Interviewer: The target is an HPt domain-containing protein from Bacillota: MGNFKSVFEAYGGDYDVTMSRFMGKETLYMKILGMMFQDENLKKLGTAIEENDLDAAFEAAHTLKGVAGNLGLTPFYDSVCRIVEPIRNREEREDYTQMYQEIQDEFSRVDELWKELSALGN

The starting binder is a nanobody, numbered sequentially along its chain: EVQLVESGGGLVQPGRSLTLSCAASGFAFGDYISGWYRQAPGKQRELVAAILYRYKYYADSVKGRFTISRDNAKNSIYLQMNSLRPEDTALYYCAAVGNGREIKTYWGQGTQVTVSS

Designer: All structures and outcomes here come from comparing computed predictions, not from measurement.

Interviewer: The first mutant is L52Y+G98S+R101W+I103Y. In the binder, L52 in CDR2 rests against target N70, and I103 in CDR3 against target V17 and S20. G98 and R101, also in CDR3, have no steady partner. What happens?

Designer: Predicted binding is greatly reduced, and the binder has no reliable placement. Larger side chains may crowd the interface, but no single substitution can be blamed.

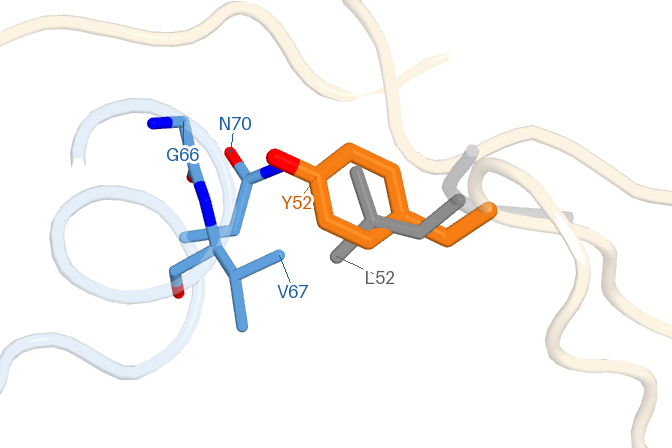
L52Y near target G66, V67 and N70, with the old side chain gray, the new one orange and target residues blue. In every panel, a dashed line is a polar contact in that particular model; the text follows the consensus of the predictions, so the two can differ.

Interviewer: Back on the starting design, what about I33Q? That CDR1 isoleucine lies against target F22.

Designer: Predicted binding is essentially unchanged. Glutamine hydrogen-bonds to target N70 and the backbone of target R21, and binder G98 and N99 gain hydrogen bonds too. However, binder D31 loses its bond to N70, and Y55 and I103 lose some packing, so the changes may cancel. The substitution is not kept.

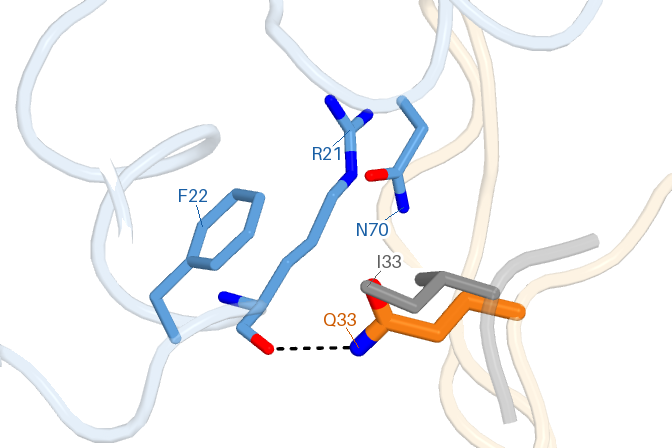
I33Q with target R21, F22 and N70.

Interviewer: And L52R, replacing the leucine against target N70?

Designer: The modelled interaction gets much weaker, with no dependable pose to inspect. Both mutants that enlarge position 52 fare badly, which suggests limited room, though arginine's charge could also matter.

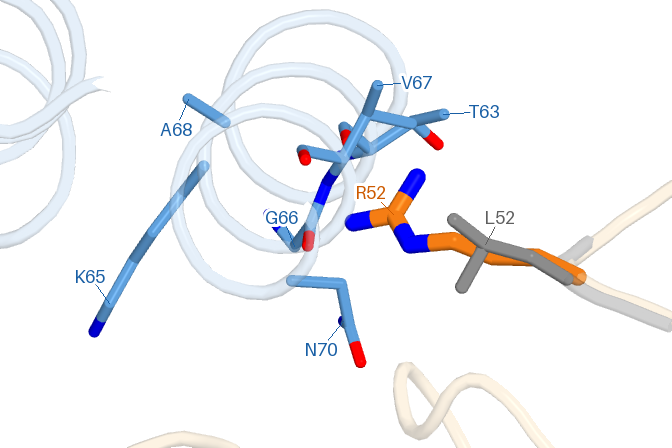
L52R laid onto the earlier design's pose, near target T63, G66, V67 and N70.

Interviewer: Next is Y32M+I33L+K56P+G100S. Binder Y32 in CDR1 grazes target N70, I33 meets target F22, K56 in CDR2 grazes target M35, and G100 in CDR3 has no consistent contact.

Designer: There is no clear predicted gain or loss, so the starting design stays. L33 still meets F22, P56 still grazes M35, M32 has no steady partner, and S100 brushes target R21. Leucine seems able to supply a hydrophobic contact much like isoleucine's.

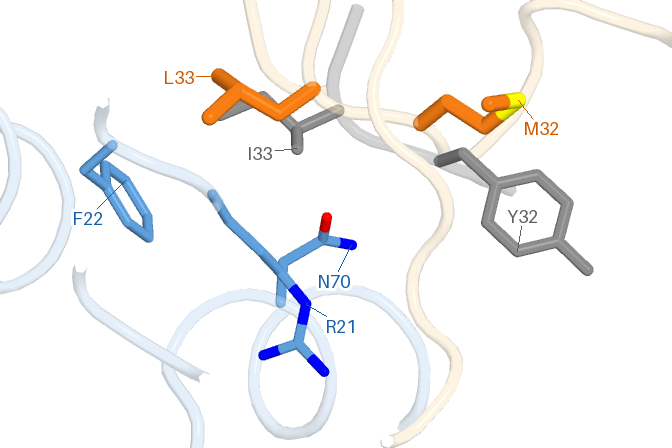
I33L and Y32M with target R21, F22 and N70.

Interviewer: What about Y53E+Y57I+V97Y+G98L? In CDR2, Y53 covers target G66 and V67, and Y57 covers target L28 and K31. In CDR3, V97 touches target R21, while G98 has no regular partner.

Designer: That combination is expected to hurt. E53 keeps V67 but loses G66, and I57 leaves L28 for target K31, I32 and M35. Y97 stays against R21, and L98 finds no partner. Removing two aromatic rings from a largely nonpolar surface is a plausible cost, but the substitutions are not separated.

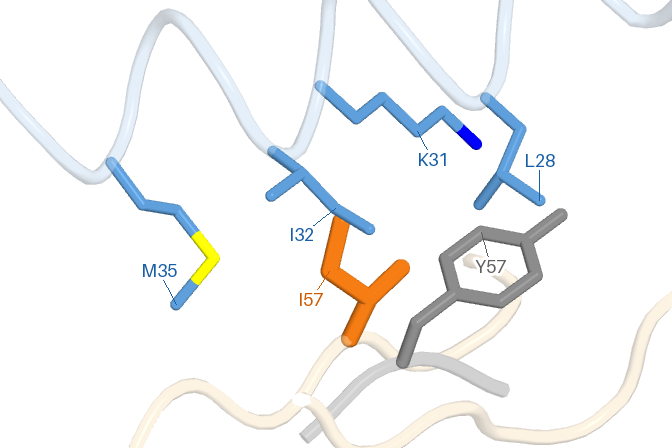
Y57I with target L28, K31, I32 and M35.

Interviewer: Then K56Y+E102A. Binder K56 only skims target M35, and E102 in CDR3 makes no lasting contact.

Designer: The modelled interaction stays about as strong. Y56 skims target I32 and M35, and A102 remains unengaged. Both probably sit too far toward the edge for these changes to count, and neither is kept.

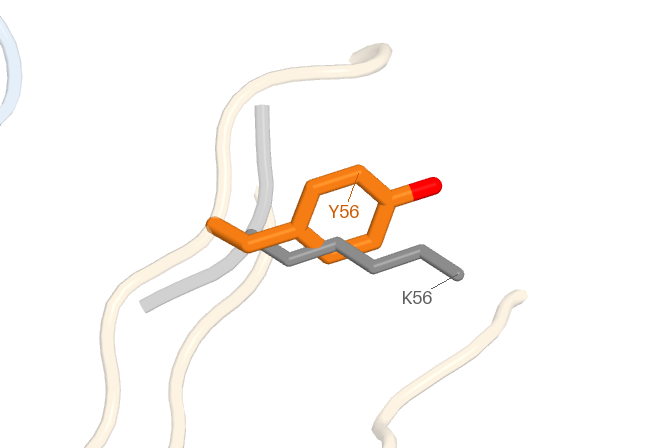
K56Y, with no target residue close enough to be drawn.

Interviewer: How does I33T do, at the position against target F22?

Designer: It brings a large predicted loss, and no trustworthy pose emerges. Polarity alone is an unlikely explanation, since glutamine is tolerated. Threonine is shorter than isoleucine, leucine or glutamine, so it may lack the reach.

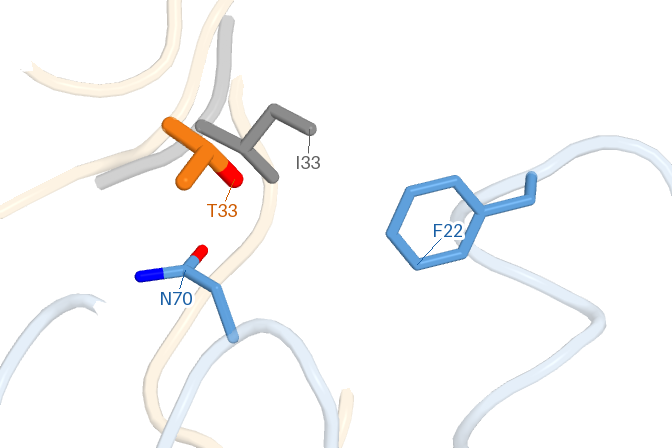
I33T laid onto the earlier design's pose, beside target F22 and N70.

Interviewer: And K56Y alone, replacing the lysine that skims target M35?

Designer: Predicted binding is about the same. The tyrosine now lies against M35, but that extra contact apparently adds little. The starting design is still the running best.

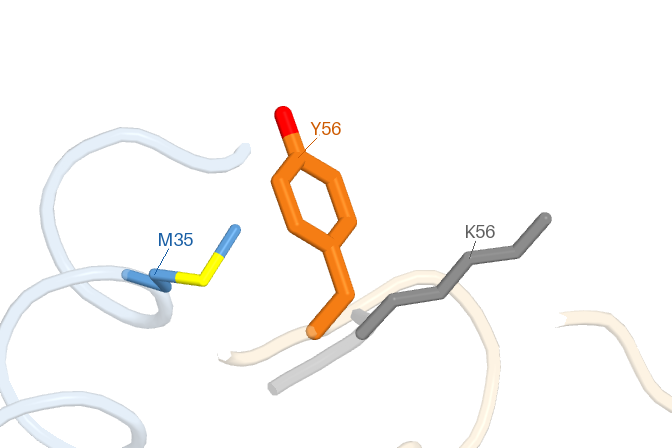
K56Y beside target M35.

Interviewer: Next is T105W, at a CDR3 threonine with no steady target contact.

Designer: The modelled interaction gets much stronger, and this mutant becomes the running best. Tryptophan settles against target R21 and M23 and hydrogen-bonds to the backbone of target S20. The backbone of binder G100 also gains a hydrogen bond to R21. The likely reason is that the broad indole ring reaches surface that threonine cannot, covering arginine and methionine side chains while offering an NH donor.

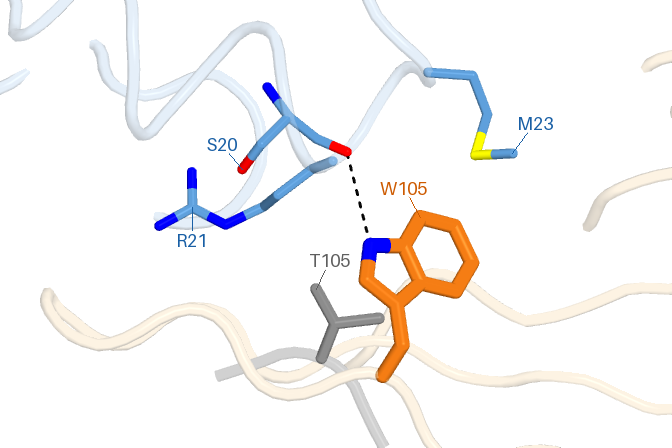
T105W with target S20, R21 and M23.

Interviewer: With W105 in place, what does I33V+V97P do? Binder I33 now touches target F22 and N70, with a backbone hydrogen bond to N70, and V97 touches target R21.

Designer: Predicted binding is reduced, so the pair is dropped. V33 keeps the backbone bond but packs against R21 instead of F22 and N70. P97 stays on R21, and binder framework residue W107 gains target M23. Binder D31 loses a hydrogen bond to target H62, and binder N99 and I103 lose contacts with R21. Shortening residue 33 may be the cost, though this pair cannot establish that.

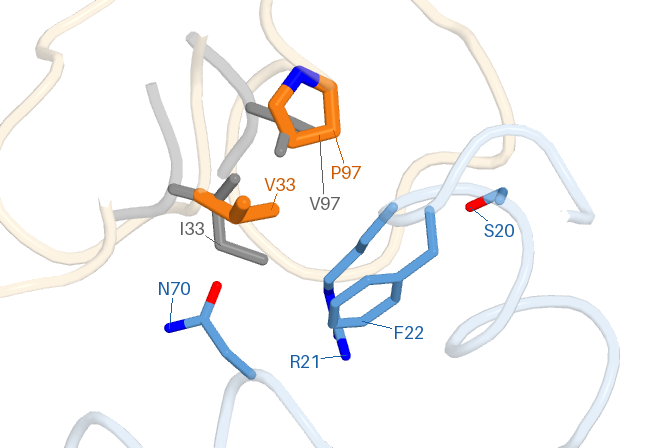
I33V and V97P with target S20, R21, F22 and N70.

Interviewer: What about Y32I+R54H+V97P+N99Q? Binder Y32 grazes target N70. R54 in CDR2, which pairs with target D39 in the starting design, now lies near target K44. V97 touches target R21, and N99 in CDR3 touches N70 and bonds to R21 through its backbone.

Designer: Predicted binding is improved, and all four join W105 in the running best. H54 hydrogen-bonds to D39, binder I32 still grazes N70, P97 keeps R21, and Q99 has no steady contact. Binder I33 shifts its packing from N70 to R21 and W107 gains target M23, while binder D31 and G100 lose hydrogen bonds. Removing a positive charge near K44 may help, but the credit belongs to the set.

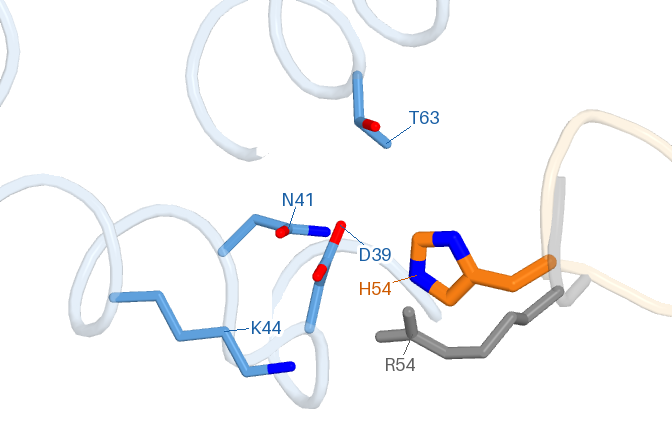
R54H with target D39, N41, K44 and T63.

Interviewer: Now I33V by itself. In this running best, I33 lies against target R21 and F22, and its backbone bonds to target N70.

Designer: That is expected to hurt badly. Valine still touches R21 and F22, but the hydrogen bond is gone. It is only one carbon smaller, so together with threonine it suggests that length here helps seat CDR1.

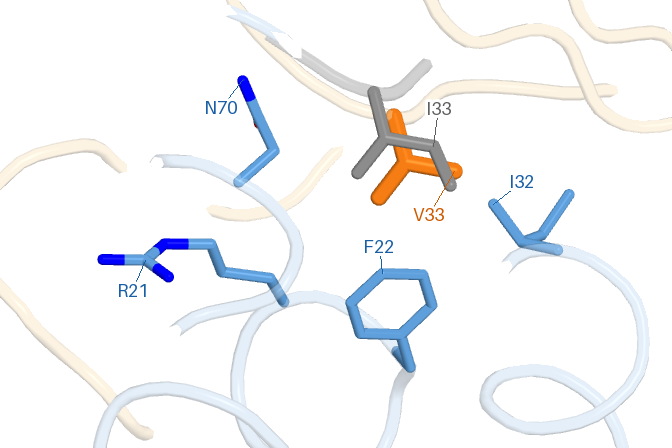
I33V with target R21, F22, I32 and N70.

Interviewer: And I33V+K56A, changing that same isoleucine along with the lysine that brushes target M35?

Designer: The predicted loss is large. V33 retains only F22, and A56 still brushes M35. Binder W105 gains target F22, while Y53 loses target T63. Valine alone does comparable harm, so the alanine need not be responsible.

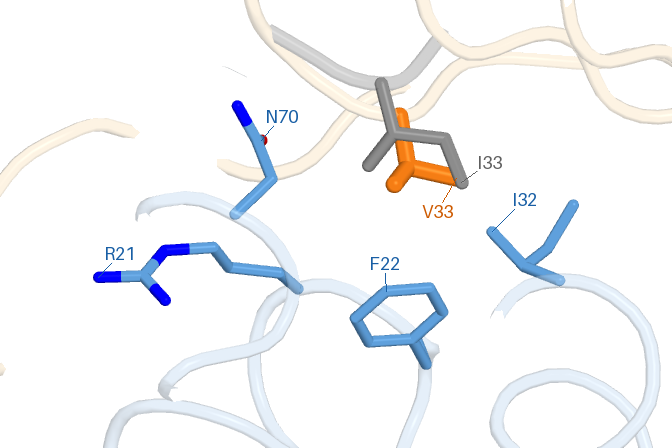
I33V beside target R21, F22, I32 and N70.

Interviewer: What about I33V+H54T? Along with the isoleucine on target R21, F22 and N70, it replaces the histidine bonded to target D39.

Designer: The modelled interaction again gets far weaker. V33 only grazes its former partners, and T54 has no stable contact, although W105 picks up F22. Losing the D39 bond may add to the damage, but the valine obscures its effect.

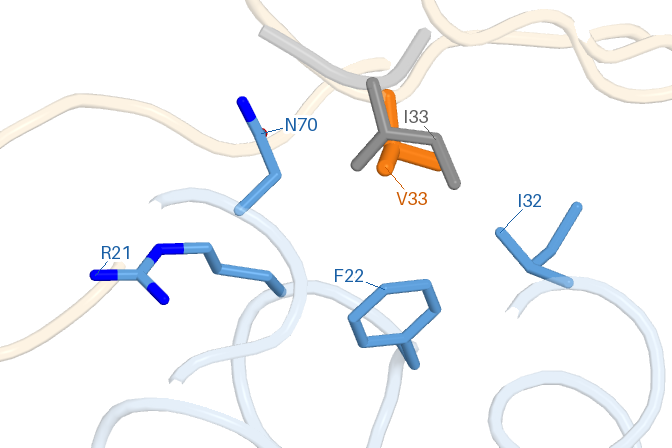
I33V near target R21, F22, I32 and N70.

Interviewer: Next is I32H+Y55D. Binder I32 grazes target N70. Y55 in CDR2 nestles against target M35, M36, D39 and V67, and hydrogen-bonds to D39.

Designer: Predicted binding is sharply reduced. H32 still grazes N70, but D55 loses the tyrosine's packing and puts a negative charge beside D39. Binder H54 also loses its D39 bond, and I33 loses target R21, despite some new packing elsewhere. Lost hydrophobic contact and charge repulsion at position 55 are the likeliest causes, though Y55D is not isolated.

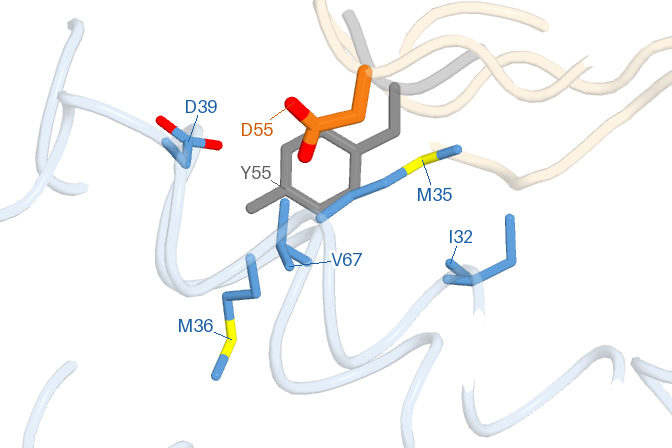
Y55D with target I32, M35, M36, D39 and V67.

Interviewer: How about I103Q? In the running best, that CDR3 isoleucine touches target S20.

Designer: Predicted binding holds level, so isoleucine stays. Glutamine spreads over target D16, V17 and S20, while binder I33 loses target R21. This partly polar patch seems to accept either side chain.

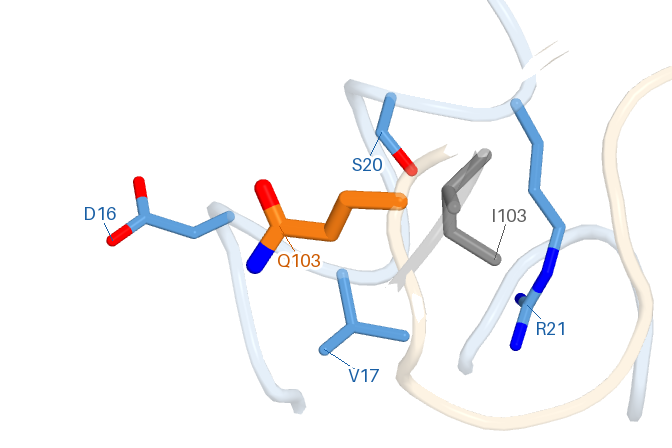
I103Q with target D16, V17, S20 and R21.

Interviewer: And F29I+E102P? Neither F29 in CDR1 nor E102 in CDR3 has a steady target contact.

Designer: This gives a predicted gain, and both are kept. Neither new residue engages the target, although binder I103 gains target V17. The contacts do not really explain the result; proline might favor a useful CDR3 shape, but that is conjecture.

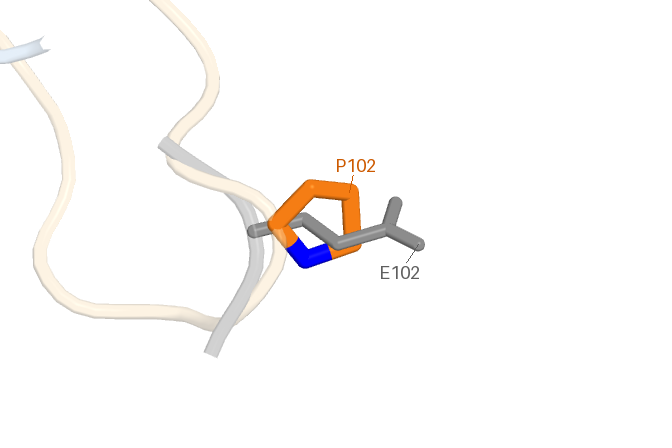
E102P, with no target residue near enough to be drawn.

Interviewer: Which design is best overall?

Designer: The one carrying F29I+Y32I+R54H+V97P+N99Q+E102P+T105W, with a confidently modelled interface and predicted binding greatly improved over the start: EVQLVESGGGLVQPGRSLTLSCAASGFAIGDIISGWYRQAPGKQRELVAAILYHYKYYADSVKGRFTISRDNAKNSIYLQMNSLRPEDTALYYCAAPGQGRPIKWYWGQGTQVTVSS

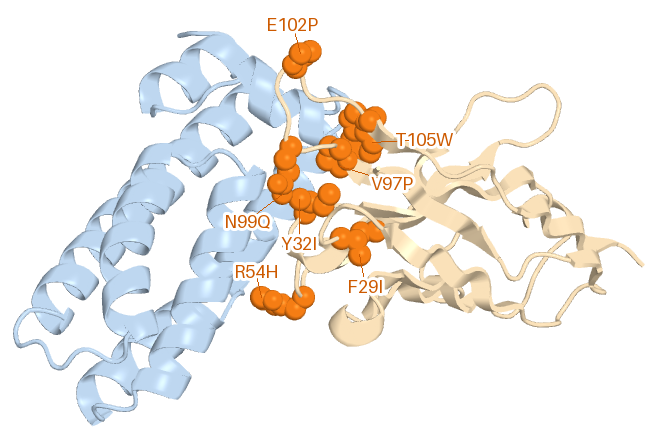
The whole final complex, with the target pale blue, the binder pale orange and side chains that differ from the start as orange spheres.

Interviewer: So what does this target want from a binder?

Designer: The predictions favor tryptophan at binder position 105, covering target R21 and M23 and bonding to the S20 backbone. At position 33 they favor isoleucine's reach toward target R21 and F22, with its backbone bonded to target N70; glutamine and leucine appear tolerated in the starting background.

In CDR2, they favor leucine at 52 against N70, and tyrosines at 53, 55 and 57 over the helical surface that includes target L28, M35, M36, G66 and V67, although the evidence for the tyrosines comes from combined substitutions. Target D39 takes hydrogen bonds from binder H54 and Y55. Around these, binder P97 meets target R21, I103 meets target V17 and S20, framework Y37 and W107 meet target M23, and framework L47 meets target L28.

Positions 56 and 103 allow some variation. The predictions argue against short valine or threonine at 33, arginine and probably other bulky residues at 52, and acidic replacements for the tyrosines at 53 and 55, especially beside target D39.